Side-chain swaps in a nanobody against a YCII-related domain-containing protein

The target was a YCII-related domain-containing protein from Alphaproteobacteria.

Target sequence: MGVIPEGHTLFVVDIEYVVPFEQIEPVLEPHMAFVKQGYADGHFLCSGPKNPRTGGIVIAIGETLAAIEALMAEDPFVSAGVVKVQITEFAASNRHPVLV

Starting nanobody, numbered sequentially along the chain: QVQLVESGGALVQPGGSLRLSCAASGFEEGISSQRWYRQAPGKEREWVAAIVFGYGGKTYEDSVKGRFTISRDDARNTVYLQMNSLKPEDTAVYYCAALTRPSDRPRGVIDSETHWGQGTQVTVSS

Co-folded model of the target and the binder:
């Protein structure tokens, strides 16, 4: 099957820090473990910190906005209350051939 | 109605110990994490420690690491802050906070709502 399974679309997961980085830093390790599991489970396409580092971006793969909301609710950043997350669904109508 | 009630604040000598309690009631949607903050006279309220429900992680501000321990008793809906090796600079009003997720948020937005207790005074002095 392709990288984006049939019936799935893409989601921009925009993560914004809402506290000083000193309160983010202790939560980074559990957050990265969550991210690693997300890749292993096939939920994430790519991700990384913003430049400047006001948060991060995750490109997620899923069937519905509600499913990605439920997934991201498990992020230690969200549970710790140190981020605000905005998720935008988009159709990958134009994509690089390696994403087929 | 939601309510957080702190207790256990007292006057102690330097090097002493105290255990603060934060009892939660009325939180029907559940709490995702609870935190302790403190506010010394003339200063901004600062974060001290947090415990995240679910994965259970505990985090601490650098100046209290090794001296303070946050813990949770689910059966009593109570979070504790054990404070050891207390110093005069730990003198502050200590506040408990609980984070919940608002049920009526815009689609695709994940944010948190913070609920505060009224505070308990800790004074570390000879």
């Amino acid at each position: 099957m392709g990288v984006i399974p049939e019936g799935h679309t893409l989601f921009v997961v925009d993560i914004e820090y809402v506290v000083p980085f000193e309160q983010i830093e202790p939560v980074l390790e559990p957050h990265m473990a969550f991210v690693k599991q997300g890749y292993a489970d096939g939920h994430f396409l790519c991700s990384g910190p913003k430049n400047p580092r006001t948060g991060g971006i995750v490109i997620a793969i899923g069937e519905t906005l509600a499913a990605i909301e439920a997934l991201m609710a498990e992020d230690p950043f969200v549970s710790a209350g140190v981020v605000k997350v905005q998720i935008t669904e988009f159709a990958a109508s134009n994509r690089h051939p390696v994403l087929v | 109605q939601v309510q957080l009630v702190e207790s256990g604040g007292a006057l102690v000598q330097p090097g002493g110990s105290l255990r603060l309690s934060c009892a939660a009631s009325g939180f029907e949607e559940g709490i995702s994490s609870q935190r302790w903050y403190r506010q010394a006279p003339g200063k901004e309220r600062e974060w001290v420690a947090a415990i995240v429900f679910g994965y259970g992680g505990k985090t601490y501000e650098d100046s209290v690491k090794g001296r303070f321990t946050i813990s949770r008793d689910d059966a009593r809906n109570t979070v504790y802050l054990q404070m050891n090796s207390l110093k005069p600079e730990d003198t502050a009003v200590y506040y408990c906070a609980a984070l919940t997720r608002p049920s009526d948020r815009p689609r695709g937005v994940i944010d948190s709502e913070t609920h505060w207790g009224q505070g308990t005074q800790v004074t570390v002095s000879s």

All structures and effects on binding described here were computed, not measured.

The first design put proline in place of the nanobody's Ser33, a CDR1 residue that hydrogen-bonded to the backbone of target Ser79. Predicted affinity fell, and the starting sequence remained the working design. The variant could not be placed reliably on the target. Proline lacks a hydroxyl and constrains the backbone, and either might have mattered.

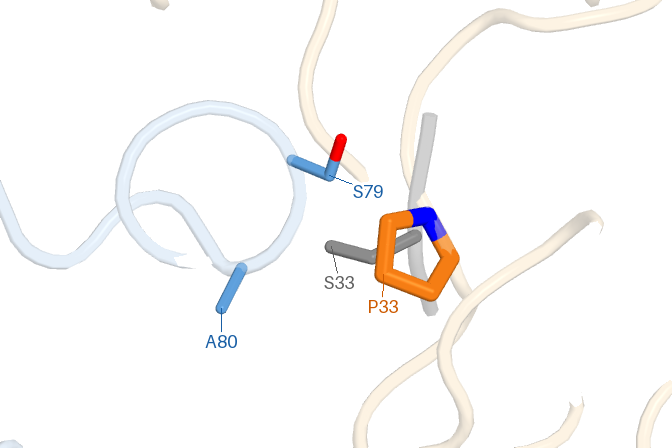
Proline (orange) in place of Ser33 (gray), laid onto the earlier pose, with target Ser79 and Ala80 in blue. In every panel, a dashed line is a polar contact in that particular model; the text follows the consensus of the predictions, so the two can differ.

Next came glycine in place of Ile110 in CDR3. The isoleucine lay against target Glu69, Met72, Val78 and Val85, and its backbone hydrogen-bonded to that of Val85. The predicted loss was large, and the binding arrangement became uncertain. Removing the side chain probably left a mostly hydrophobic patch unfilled.

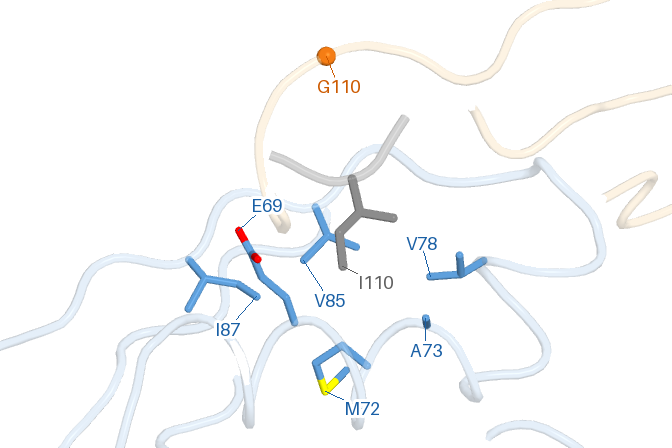
Glycine in place of Ile110, overlaid on the earlier pose near target Met72, Val78 and Val85.

Aspartate was tried in place of Gly108, a CDR3 residue whose backbone hydrogen-bonded to target Glu69 and to the backbone of target Ile87. Predicted affinity fell sharply, with no dependable model of the complex. Such a close backbone approach may leave little room for a side chain.

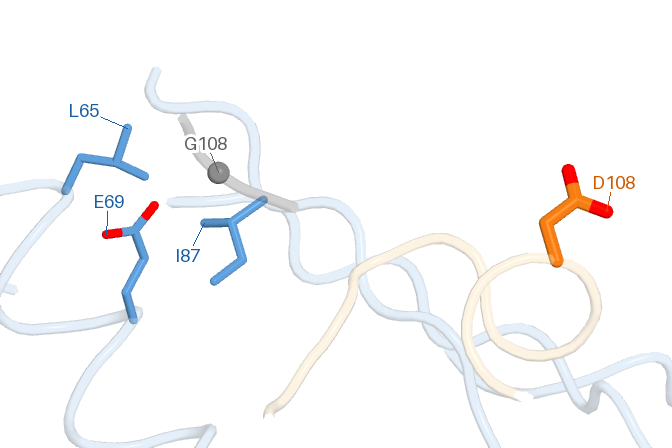
Aspartate in place of Gly108, overlaid on the earlier pose with target Leu65, Glu69 and Ile87.

Leucine in place of Gly108 brought an uncharged side chain to the same hydrogen-bonding position. This too gave a large predicted loss and an uncertain pose. Since acidic and hydrophobic replacements fared alike, glycine's small size or backbone freedom seemed a better explanation than charge.

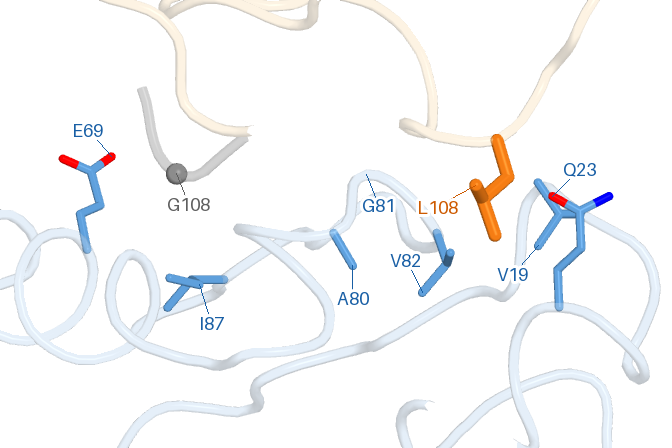
Leucine in place of Gly108, overlaid on the earlier pose, with target residues including Glu69 and Ile87.

Two CDR3 swaps came together: isoleucine in place of Leu99, which rested on target Gly81, and lysine in place of Arg105, which grazed target Glu69. The result was a large predicted gain, and this became the working design. Ile99 only brushed Gly81, and Lys105 held no lasting contact. In the nanobody's CDR1, Ser32 gained a hydrogen bond to the backbone of target Ser79, while Ser33 moved its bond to the backbone of target Ala80 and settled against that residue. Nanobody Arg35 lost its hydrogen bond to target Gln23. The benefit may have come indirectly from this rearrangement, but neither swap could be credited alone.

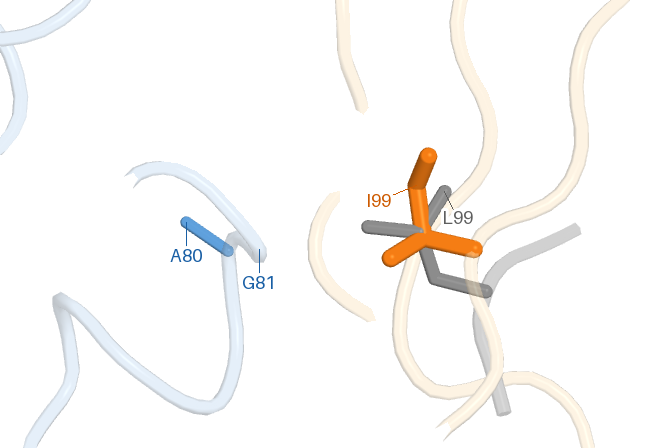
Isoleucine in place of Leu99, with target Ala80 and Gly81.

The next design had tyrosine in place of Ser33, which now touched target Ala80 and bonded to its backbone. Predicted affinity dropped steeply, and no trustworthy pose emerged. The ring was probably too bulky. Taken with the proline result, this suggested a position suited to a small hydrogen-bonding residue.

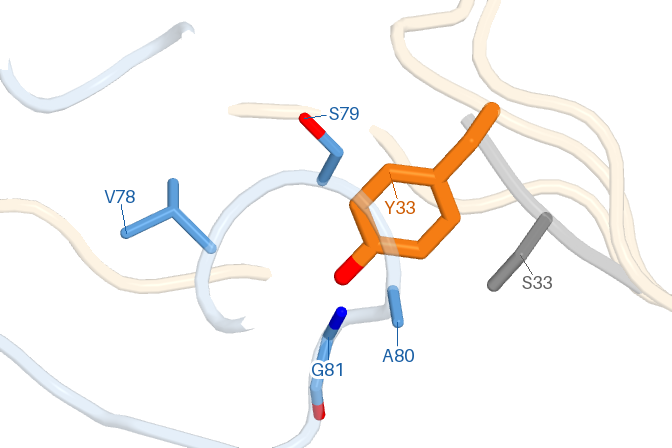
Tyrosine in place of Ser33, with target Val78 through Gly81.

Lysine went in place of Arg107, a CDR3 residue lying against target Leu65. Predicted affinity was essentially unchanged, and the working design kept arginine. The lysine made only glancing contact with target Leu65 and Glu69, and nanobody Arg101 lost a hydrogen bond to the backbone of target Ala73. Either long, positive side chain apparently served at position 107.

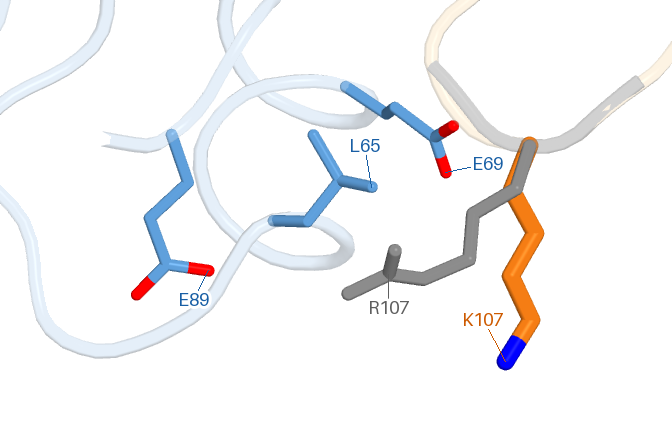
Lysine in place of Arg107, with target Leu65, Glu69 and Glu89.

Another CDR3 pair put isoleucine in place of Val109 and asparagine in place of Asp111. The valine skimmed target Glu69, Lys84, Val85 and Gln86, and the aspartate lay against Lys84. Together the swaps produced a predicted loss. Both new residues kept those contacts, but nanobody Arg101 lost its bond to target Ala73 and its contact with target Val78. Removing a negative charge beside a lysine was a plausible cost, though the added bulk at 109 could also have contributed.

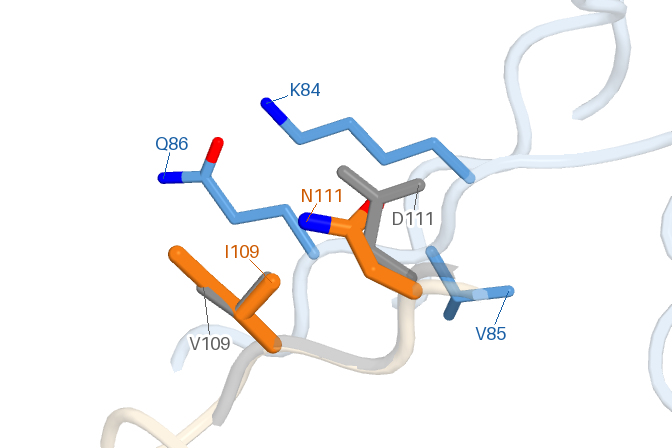
Isoleucine in place of Val109 and asparagine in place of Asp111, with target Lys84, Val85 and Gln86.

Glycine in place of Ile110 was then tried in this working design, where the isoleucine covered target Met72, Val78 and Val85. Again the predicted loss was large and the pose unresolved. The swaps at 99 and 105 had evidently not relieved the dependence on this side chain.

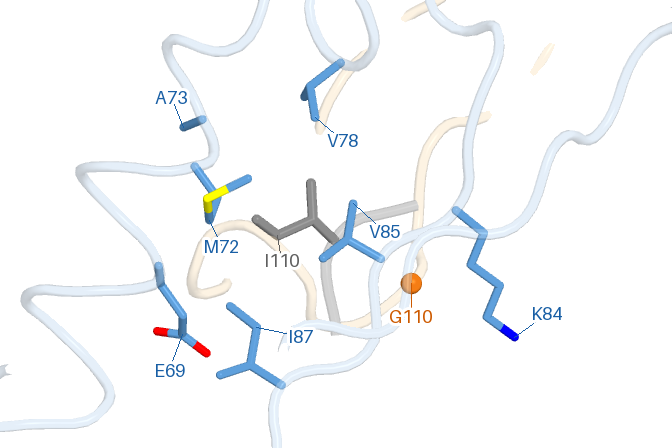
Glycine in place of Ile110, laid onto the earlier pose beside target Met72, Val78 and Val85.

In CDR2, lysine was put in place of Gly54, which had no stable contact with the target. Predicted affinity rose, and the swap joined the working design. Lys54 formed a salt bridge with target Glu74, an acidic group that glycine had no side chain to reach. That pairing probably outweighed two lost contacts: the bond from nanobody Ser33 to target Ala80, and the packing of nanobody Tyr55 against target Pro30.

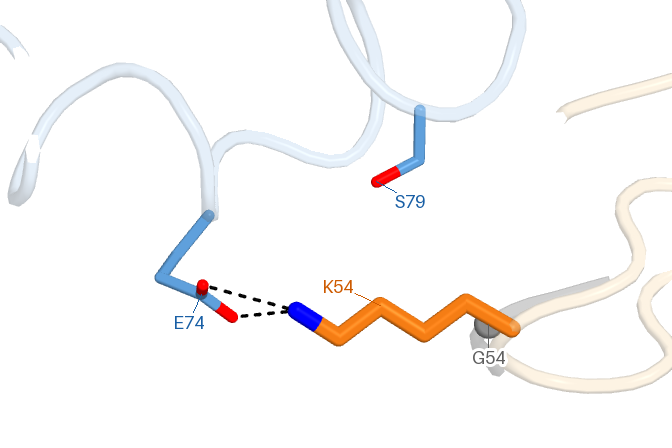
Lysine in place of Gly54, with target Glu74 and Ser79.

Serine in place of Arg35 shortened a CDR1 residue that leaned on target Gln23 and hydrogen-bonded to the backbones of target Ala80 and Gly81. A predicted loss followed. The serine scarcely reached Gln23 and made neither bond, although nanobody Ser33 regained its own bond to Ala80. Arginine's length and multiple hydrogen-bond donors likely suited this stretch of target backbone.

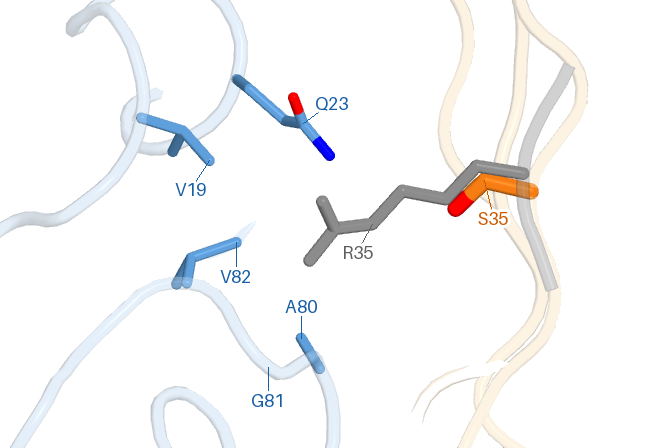
Serine in place of Arg35, with target Gln23, Ala80 and Gly81.

One design combined glycine in place of Lys54, the partner of target Glu74, with aspartate in place of Arg101, a CDR3 residue resting on target Val78. Predicted affinity fell a long way. Neither replacement kept a consistent contact. Undoing the salt bridge presumably explained part of the drop, and its size hinted that the swap at 101 also hurt, though that was never tested alone.

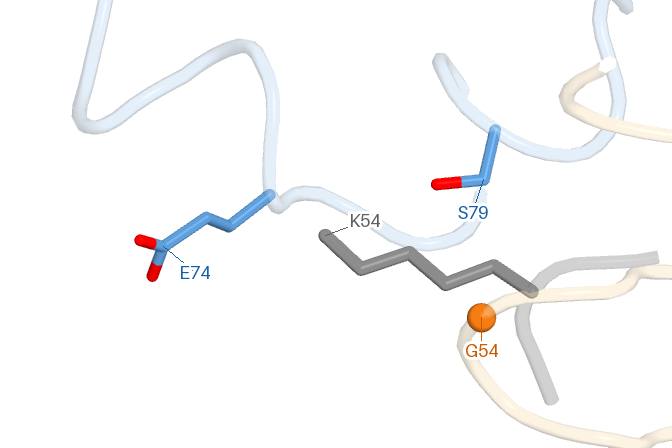
Glycine in place of Lys54, with target Glu74 and Ser79.

Proline was tried in place of Val109, which lightly touched target Glu69 and the target strand from Lys84 to Gln86. The predicted loss was large, and the complex could not be modelled with confidence. Nanobody residues 108 and 110 both bonded to the target's backbone, so proline between them may have distorted that pairing.

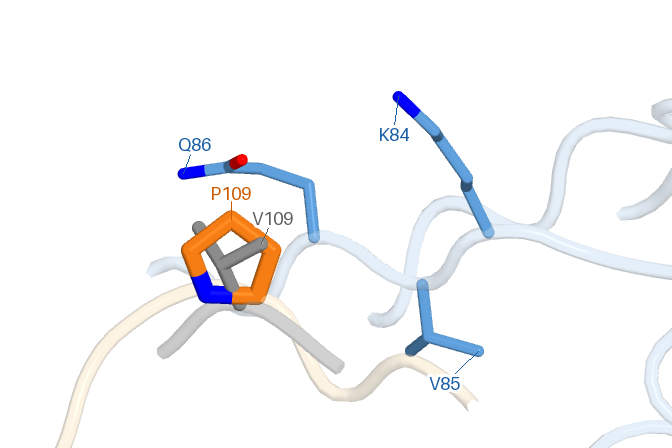
Proline in place of Val109, with target Lys84, Val85 and Gln86.

Isoleucine went in place of Gly57, a CDR2 residue with no persistent target contact. This brought a predicted gain and was carried into the working design. Ile57 sat against target Pro30. Nanobody Ser32 and Tyr55 also closed onto target Ser79, and Tyr55 hydrogen-bonded to the backbone of target Glu74. Covering the nonpolar proline ring probably helped, perhaps along with better seating of the loop.

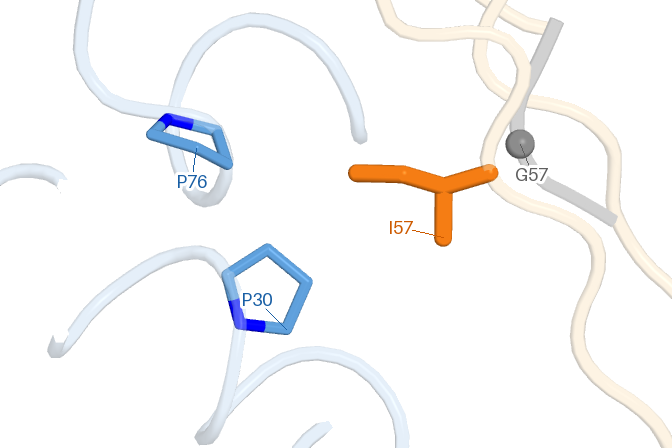
Isoleucine in place of Gly57, with target Pro30 and Pro76.

Valine in place of Ile110 trimmed one carbon from the side chain touching target Met72, Val78 and Val85. Predicted affinity fell sharply. Valine kept the backbone bond and the contacts with Val78 and Val85, and it met target Glu69 and Ala73, but it no longer packed against Met72. Nanobody Ser33 also traded contact with target Ala80 for a bond to the backbone of target Ser79. The reach to Met72 appeared important, showing how a conservative swap can still spoil a close fit.

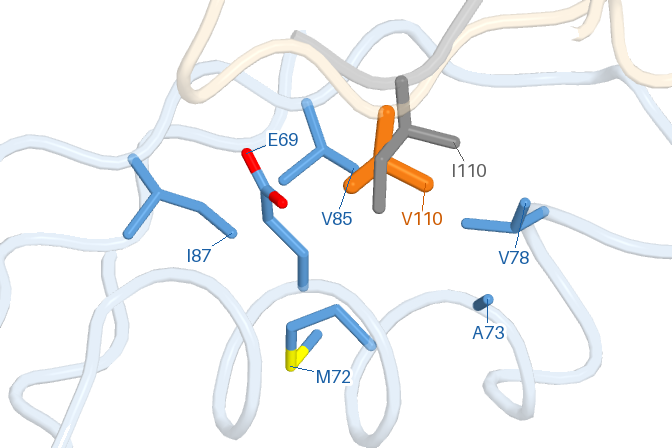
Valine in place of Ile110, with target Glu69, Met72, Ala73, Val78 and Val85.

Glycine in place of Ile110 removed the same hydrophobic side chain, now with Lys54 and Ile57 present. Once more there was a large predicted loss. Gly110 had no sustained contact, and nanobody Gly108 lost its bonds to target Glu69 and Ile87, while nanobody Val109 came to rest on Glu69. The isoleucine therefore seemed to hold the neighboring backbone in position as well.

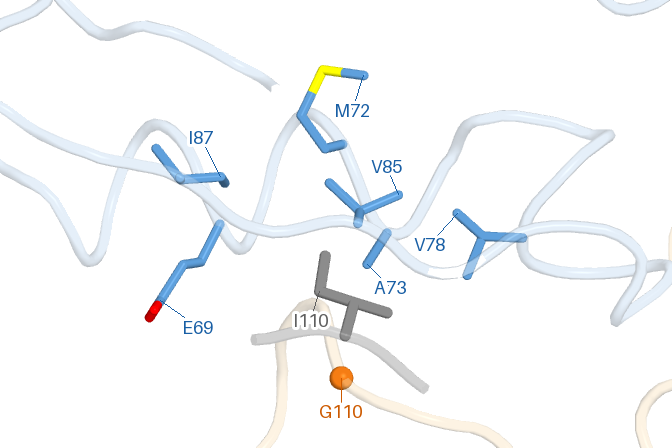
Glycine in place of Ile110, with target Glu69, Met72, Val85 and Ile87.

Leucine in place of Ile57 was paired with serine in place of Asp111, changing the residues that met target Pro30 and Lys84, respectively. Predicted affinity fell. Leu57 lay against target Val27 instead, Ser111 hardly reached Lys84, and nanobody Ser32 lost its packing against target Ser79. Both designs lacking Asp111 had thus lost ground, consistent with a useful charge there, but each carried a second swap.

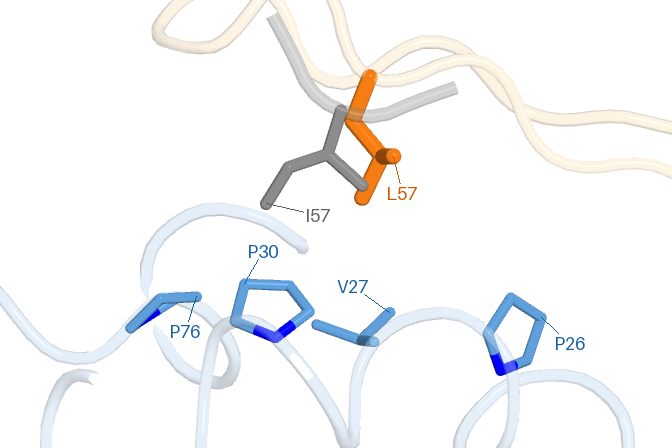
Leucine in place of Ile57, with target Pro26, Val27, Pro30 and Pro76.

The best design overall carried isoleucine in place of Leu99, lysine in place of Arg105, lysine in place of Gly54 and isoleucine in place of Gly57. It showed a large predicted gain over the start, with a confidently modelled interface.

Final sequence: QVQLVESGGALVQPGGSLRLSCAASGFEEGISSQRWYRQAPGKEREWVAAIVFKYGIKTYEDSVKGRFTISRDDARNTVYLQMNSLKPEDTAVYYCAAITRPSDKPRGVIDSETHWGQGTQVTVSS

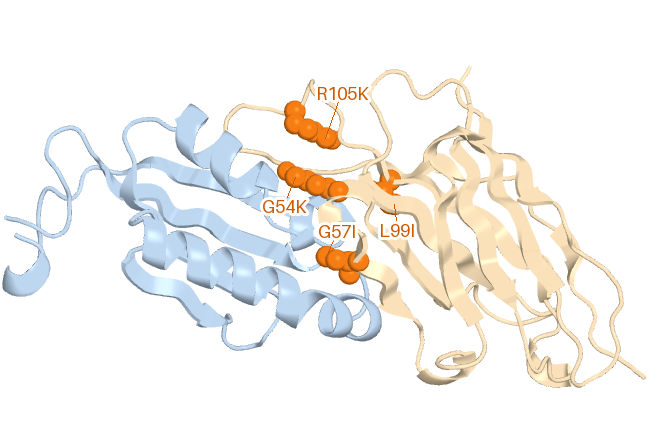
The final complex, with the target in pale blue, the nanobody in pale orange and the swapped side chains as orange spheres.

Above all, the predictions favored a nanobody whose CDR3 paired with the target backbone at Val85 and Ile87. That meant glycine at 108, no proline at 109, and isoleucine at 110 to cover target Met72, Val78 and Val85, where even valine fell short. Ile99 and Lys105 were favored as a pair, and position 107 accepted arginine or lysine. Keeping Arg101 and Asp111 was supported only by designs with two swaps.

Elsewhere on the nanobody, the predictions favored serine at 33 over proline or tyrosine, and a long arginine at 35 to reach the backbone of target Ala80 and Gly81. In CDR2, they preferred side chains to glycine at two positions: a positive lysine at 54 facing target Glu74, and a hydrophobic isoleucine at 57 against target Pro30.